Nanobody mutations against a Borreliaceae plasmid partition protein

The target was a plasmid partition protein from Borreliaceae, or possibly one domain of it: MRMIEGYSFYKVSEAQEILKNKFDYKITKSHLRYKLEVFECYIRIGNIMMIPEDFLKYLTLSLVLFKKNEKYKIEIKKEIKEKMPKFRELIKKG

The starting nanobody, numbered sequentially rather than by an antibody scheme, was: DVQLVESGGGLVQPGGSLRLSCAASESISRYPYMAWYRQGPGEQRELVAVIVGDDFALYADSVKGRFTISRDNAKNMVYLLMSNLRPEDTAVYYCNRRPDGPWGQGTQVTVSS

Predicted structure:
């Protein structure tokens, strides 16, 4: 876990544990990596995916509610793209 | 487990409005989303609206532009403002944080001339 200006960033294994323990969503690391690629809700630094904590809430929604509705996937991806630049700037500074 | 109690339903004429309320027994601020569902006679329960965090909302196509979901974390309340109601909106409405239950009693909305 990495914290920059009060914002938390997680590795995949940490995000997996948070999804399980806080949000009661069990997912394998490989399925989580697939979902992260689908929604593009990470910042890659070398071989490591860094996931802003703020995006975990959107990912839990896709894991439970939106398997059957592509329209909701598109709307979530737009929201993430609009918010991502802030987190990319934070990672650069820290 | 959180207890959820729906209210605010009733009989209304087409074109009318209702505000549904959902009272939670514990803090909802920790839940990543809250949602409204409905189930019409002989139908499967369907998602109506979901609010993610405090201000990002998604709607079923059938209600988009007519319904508004909101939440008040300080009061542990979720709301569904329904306007321009149609007979096909007749259903029992449920709030929940999980699509697989458990479900409360719901609140009946009946739109009839």

All structures and outcomes came from comparing computed predictions, and none was measured.

The first design changed the binder's tyrosine 33 to leucine, in CDR1. Its predicted affinity was higher than that of the starting nanobody. Tyr33 had rested on target Leu61 and Leu65, whereas leucine met Thr60, Leu61 and Val64, and binder Ala35 and Arg45 gained contacts. Leucine may have helped seat the binder on this largely nonpolar patch, and this design became the running best.

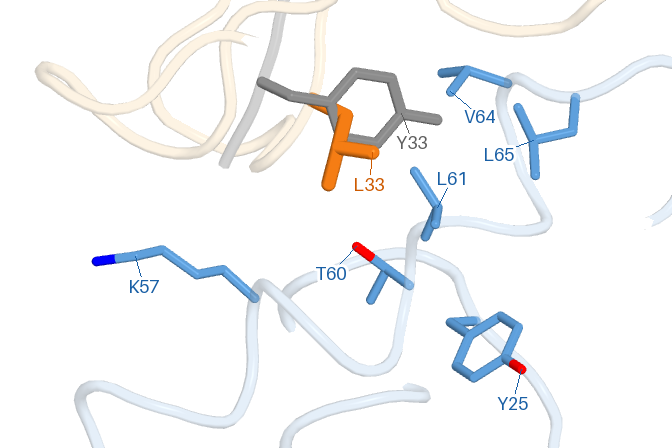
Tyrosine 33 (gray) to leucine (orange), with target residues in blue, including Thr60, Leu61, Val64 and Leu65. Here and below, any dashes link polar atoms that lie close in one sampled model; only those that persist from model to model count as bonds in the text.

Changing tyrosine 59 to valine, in CDR2, gave a predicted interface far worse than the running best's. The position's backbone hydrogen bond moved from target Lys71 to Tyr72, and binder Tyr37 lost its hold on target Val64 and Phe66. The ring may have supported the binder's own shape.

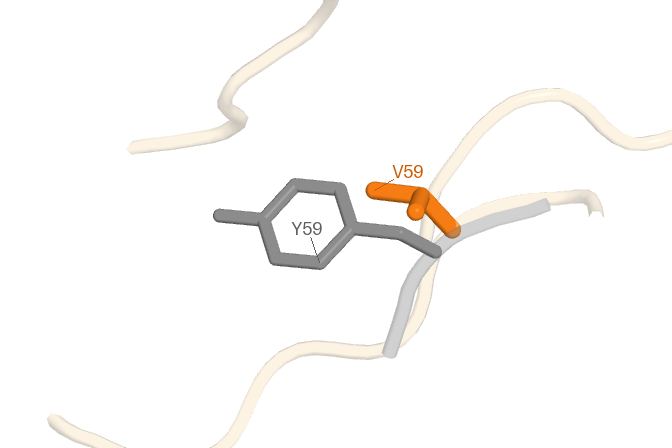
Tyrosine 59 to valine, with no target residue near enough to draw.

With valine 52 changed to proline, also in CDR2, the binder was expected to grip about as tightly as the running best. Proline kept target Lys57 and exchanged Tyr58 for Leu61, apparently an even trade. Valine stayed.

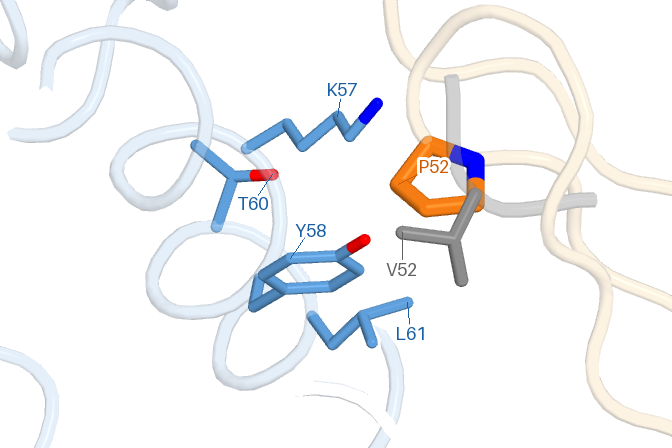
Valine 52 to proline, beside target Lys57, Tyr58 and Leu61.

Mutating proline 32 to isoleucine, in CDR1, lowered predicted affinity. Both residues touched target Phe23, Lys57 and Thr60, so local contacts did not explain it. Binder Ala35, Tyr37 and Arg45 lost contacts with target Val64 and Phe66, suggesting a shifted pose.

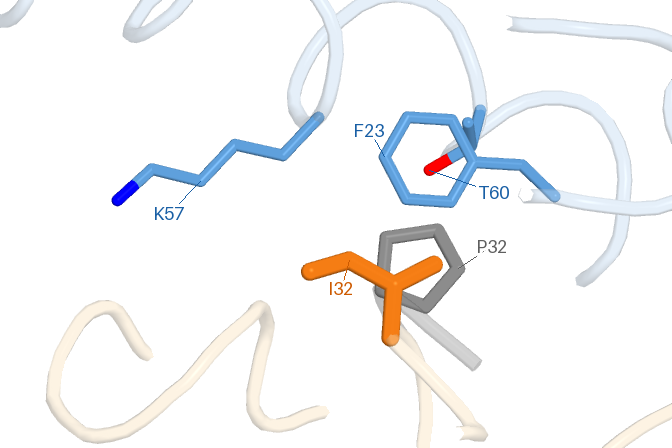
Proline 32 to isoleucine, beside target Phe23, Lys57 and Thr60.

For phenylalanine 56 to asparagine, in CDR2, the modelled interface was far worse. The ring had lain against target Tyr58 and Glu79, a surface that a small polar residue probably could not cover. The variant could not be placed reliably, leaving its contacts unknown.

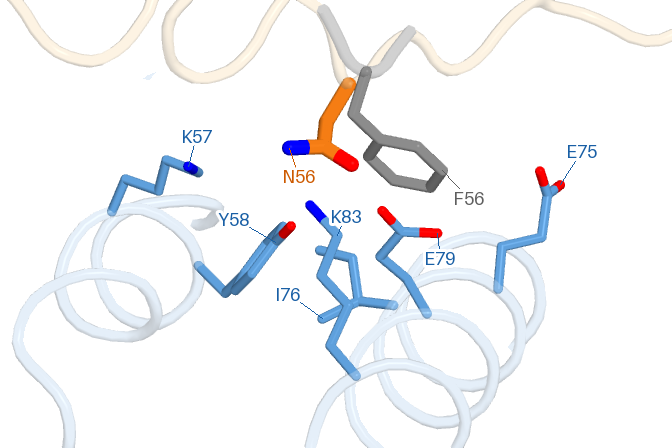
Phenylalanine 56 to asparagine, laid onto the earlier pose near target Tyr58 and Glu79.

After changing leucine 33 to arginine, the binder was predicted to hold much more loosely. Arginine hydrogen-bonded to the backbone of target Phe23 and reached Leu63 but left Leu61, while binder Pro32 and Ala35 lost packing. The new bond apparently did not repay putting a long, charged side chain on this patch.

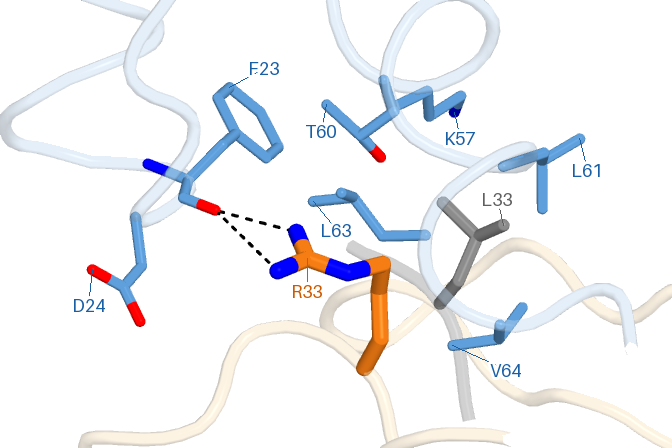
Leucine 33 to arginine, near target Phe23, Leu61, Leu63 and Val64.

Computed affinity for valine 50 to tyrosine, in CDR2, fell far below the running best's. Valine had touched target Val64, while tyrosine lay on Leu61 and Leu65. Binder Ala35, Tyr37 and Arg45 again lost contacts, as though the larger ring had propped the surfaces apart.

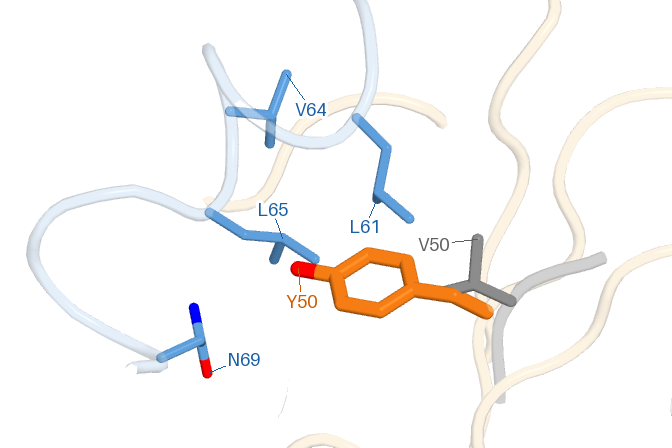
Valine 50 to tyrosine, near target Leu61, Val64 and Leu65.

Changing leucine 58 to asparagine, in CDR2, gave a much poorer predicted interface. Leucine had nestled against target Tyr72, Glu75 and Ile76, and the variant had no dependable pose. Since the two residues are similar in size, lost hydrophobicity was a plausible cause.

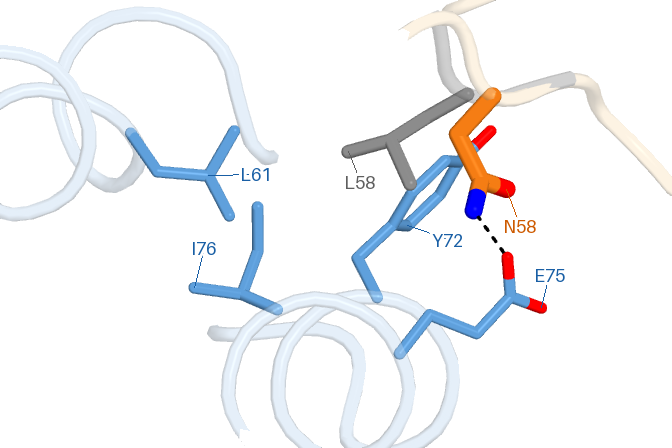
Leucine 58 to asparagine, with target Tyr72, Glu75 and Ile76.

With proline 99 changed to arginine, in CDR3, the binder was expected to grip more tightly. Arginine kept proline's contacts with target Val64, Leu65 and Phe66, added Leu63, and hydrogen-bonded to the backbone of Ser62 and Leu65. A backbone-to-backbone bond with target Leu63 also appeared, plausibly using the amide hydrogen that proline lacks. Arg99 joined Leu33 in the running best.

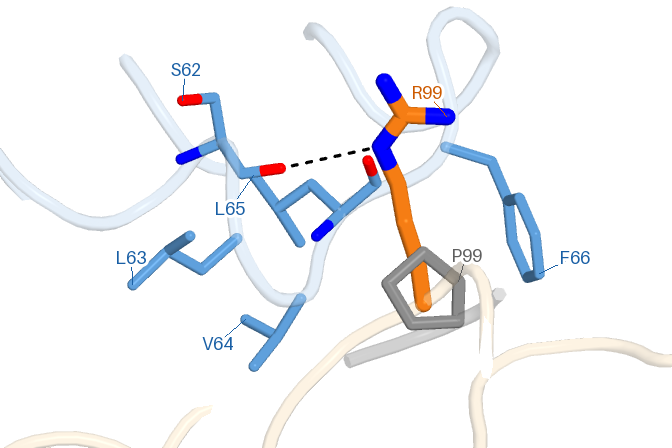
Proline 99 to arginine, along target Ser62 through Phe66.

Mutating leucine 58 to tyrosine lowered predicted affinity relative to this new running best. Tyrosine gained a hydrogen bond to target Asn69 but lost Ile76. Binder Asp55 also paired with target Lys83 while approaching the like-charged Glu79. Leucine's nonpolar fit seemed worth more than the added polar contacts.

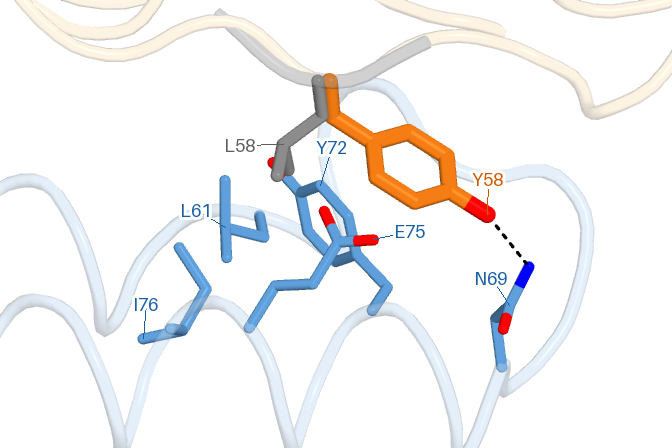
Leucine 58 to tyrosine, near target Asn69, Tyr72 and Ile76.

For tyrosine 59 to phenylalanine, the modelled interface was about equal to the running best's. The backbone hydrogen bond to target Tyr72 persisted. Together with the valine result, this suggested that the ring mattered and its hydroxyl did not. Tyrosine was retained.

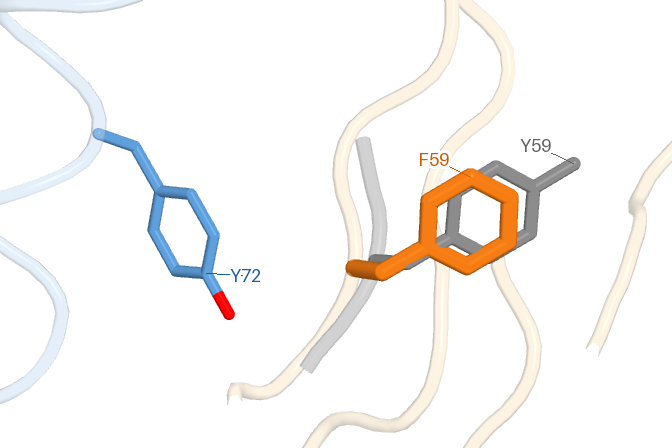
Tyrosine 59 to phenylalanine, beside target Tyr72.

Changing proline 32 to tyrosine was predicted to loosen the grip greatly. Proline had sat against target Phe23 and Lys57, and the variant's placement was uncertain. As with isoleucine, a larger residue lacking proline's rigidity may have disturbed CDR1.

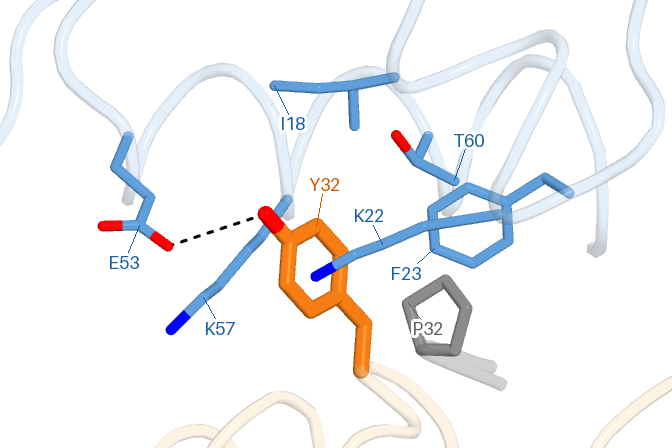
Proline 32 to tyrosine, with target Lys22, Phe23 and Lys57.

Computed affinity for arginine 98 to lysine, in CDR3, was about the same as the running best's. Lysine gave up the salt bridge to target Asp24 and only grazed Leu63. Binder Arg97 also paired with that aspartate, perhaps cushioning the loss. The mutation was not kept.

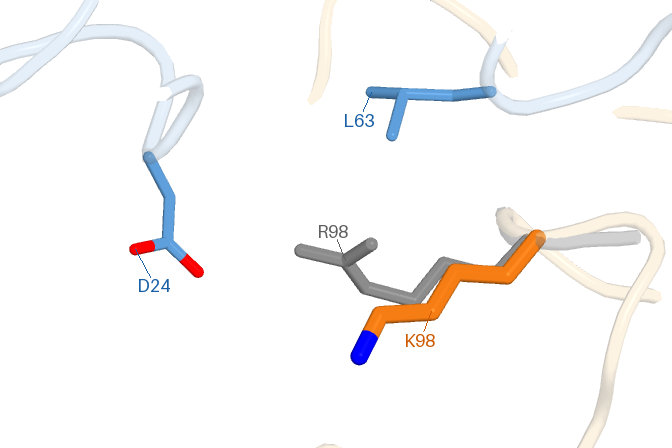
Arginine 98 to lysine, near target Asp24 and Leu63.

Reverting leucine 33 to tyrosine left the predicted interface about level. Tyrosine kept leucine's packing on target Thr60, Leu61 and Val64 and added hydrogen bonds to Thr60, but binder Arg97 and Arg98 lost their salt bridges to target Asp24. Leucine stayed, though its earlier advantage seemed to depend on surroundings that Arg99 had since changed.

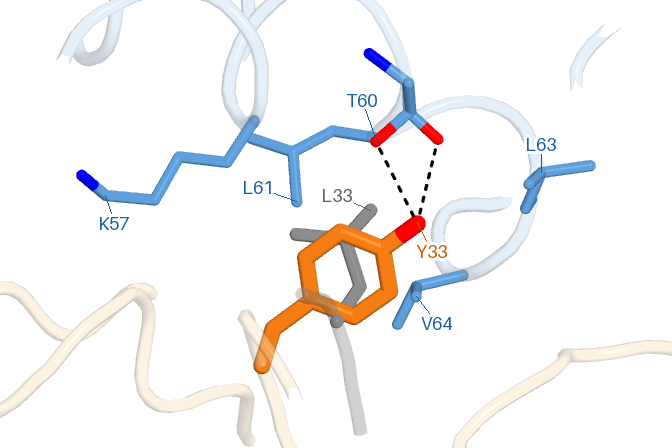
Leucine 33 to tyrosine, beside target Thr60, Leu61 and Val64.

With valine 52 changed to leucine, the binder was expected to hold more tightly. Both residues touched target Lys57 and Tyr58, so the partners alone offered no explanation, though leucine may have filled the space better. Elsewhere, binder Tyr37 gained packing on target Val64, and binder Leu33 traded target Leu61 for Lys57. Leu52 was carried forward.

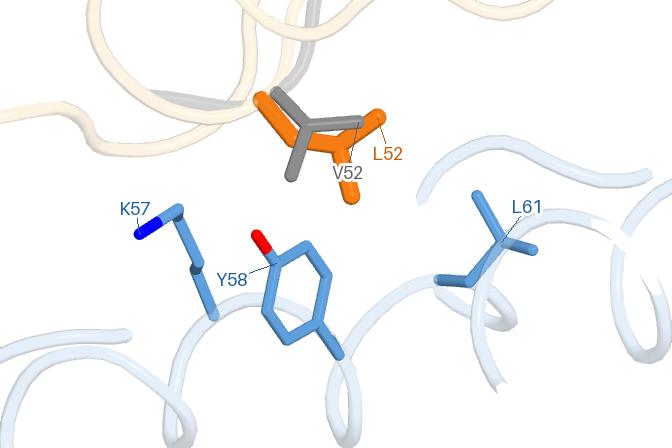
Valine 52 to leucine, beside target Lys57, Tyr58 and Leu61.

Mutating leucine 33 to valine reduced predicted affinity. Valine kept target Val64 but exchanged Lys57 for Thr60 and Leu63, while binder Arg45, Leu58 and Tyr59 lost contacts. The shorter side chain may have drawn the binder into a less favorable position.

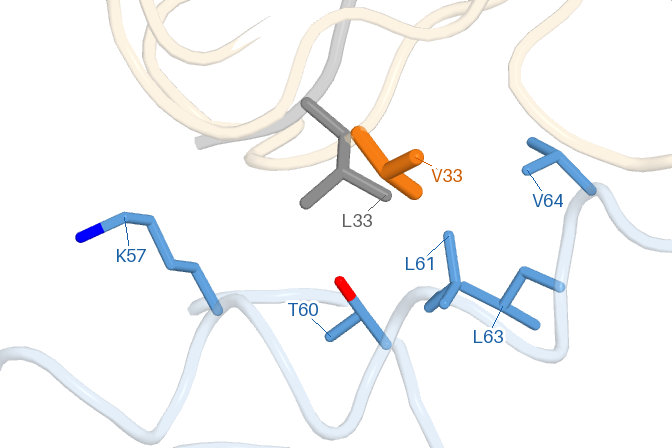
Leucine 33 to valine, near target Lys57, Thr60, Leu63 and Val64.

For phenylalanine 56 to histidine, the modelled interface was far worse than the running best's. Phenylalanine had spanned target Tyr58, Glu75, Ile76 and Glu79, and histidine retained only Glu79. Like the asparagine result, this pointed to a need for a large nonpolar ring.

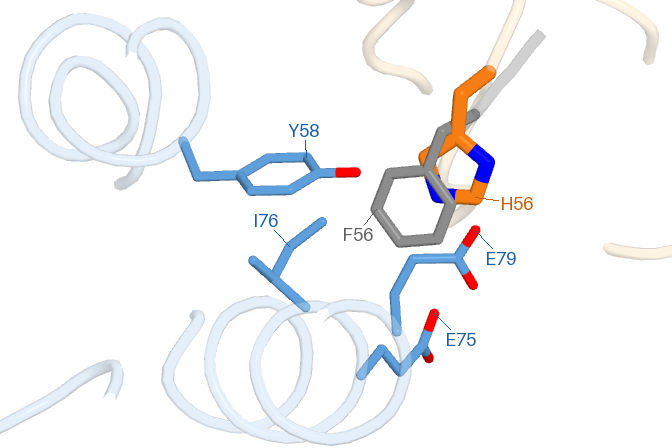
Phenylalanine 56 to histidine, near target Tyr58, Glu75, Ile76 and Glu79.

The best design overall combined tyrosine 33 to leucine, valine 52 to leucine and proline 99 to arginine. Its interface was modelled with confidence, and it was predicted to bind far better than the starting nanobody.

Its sequence was: DVQLVESGGGLVQPGGSLRLSCAASESISRYPLMAWYRQGPGEQRELVAVILGDDFALYADSVKGRFTISRDNAKNMVYLLMSNLRPEDTAVYYCNRRRDGPWGQGTQVTVSS

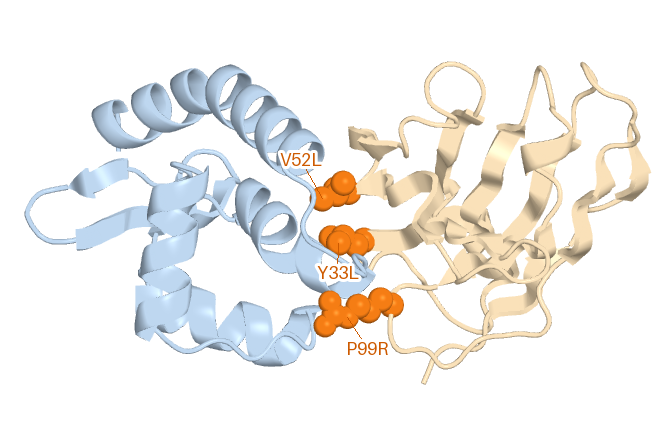
The final complex, with the target pale blue, the binder pale orange and the mutated side chains as orange spheres.

The predictions favored a binder that covered the target's helical face, from Lys57 to Glu79, with well-fitted nonpolar side chains. In CDR2 that meant Leu52 on target Lys57 and Tyr58, Phe56 and Leu58 around target Ile76, and a small Val50 against target Val64. CDR1 did best with Pro32 and Leu33, although Tyr33 did about as well once Arg99 was present. Binder position 59 accepted either tyrosine or phenylalanine.

Among polar contacts, the predictions favored hydrogen bonds from binder Arg99 and Tyr37 to the target backbone between Ser62 and Leu65. Salt bridges joined binder Asp61 to target Lys71, binder Lys64 to target Glu75, and binder Arg97 and Arg98 to target Asp24, though the one from Arg98 appeared dispensable. On the binder, the predictions argued against bulk at 32 or 50, arginine or valine at 33, more polar residues at 56 or 58, and loss of the ring at 59.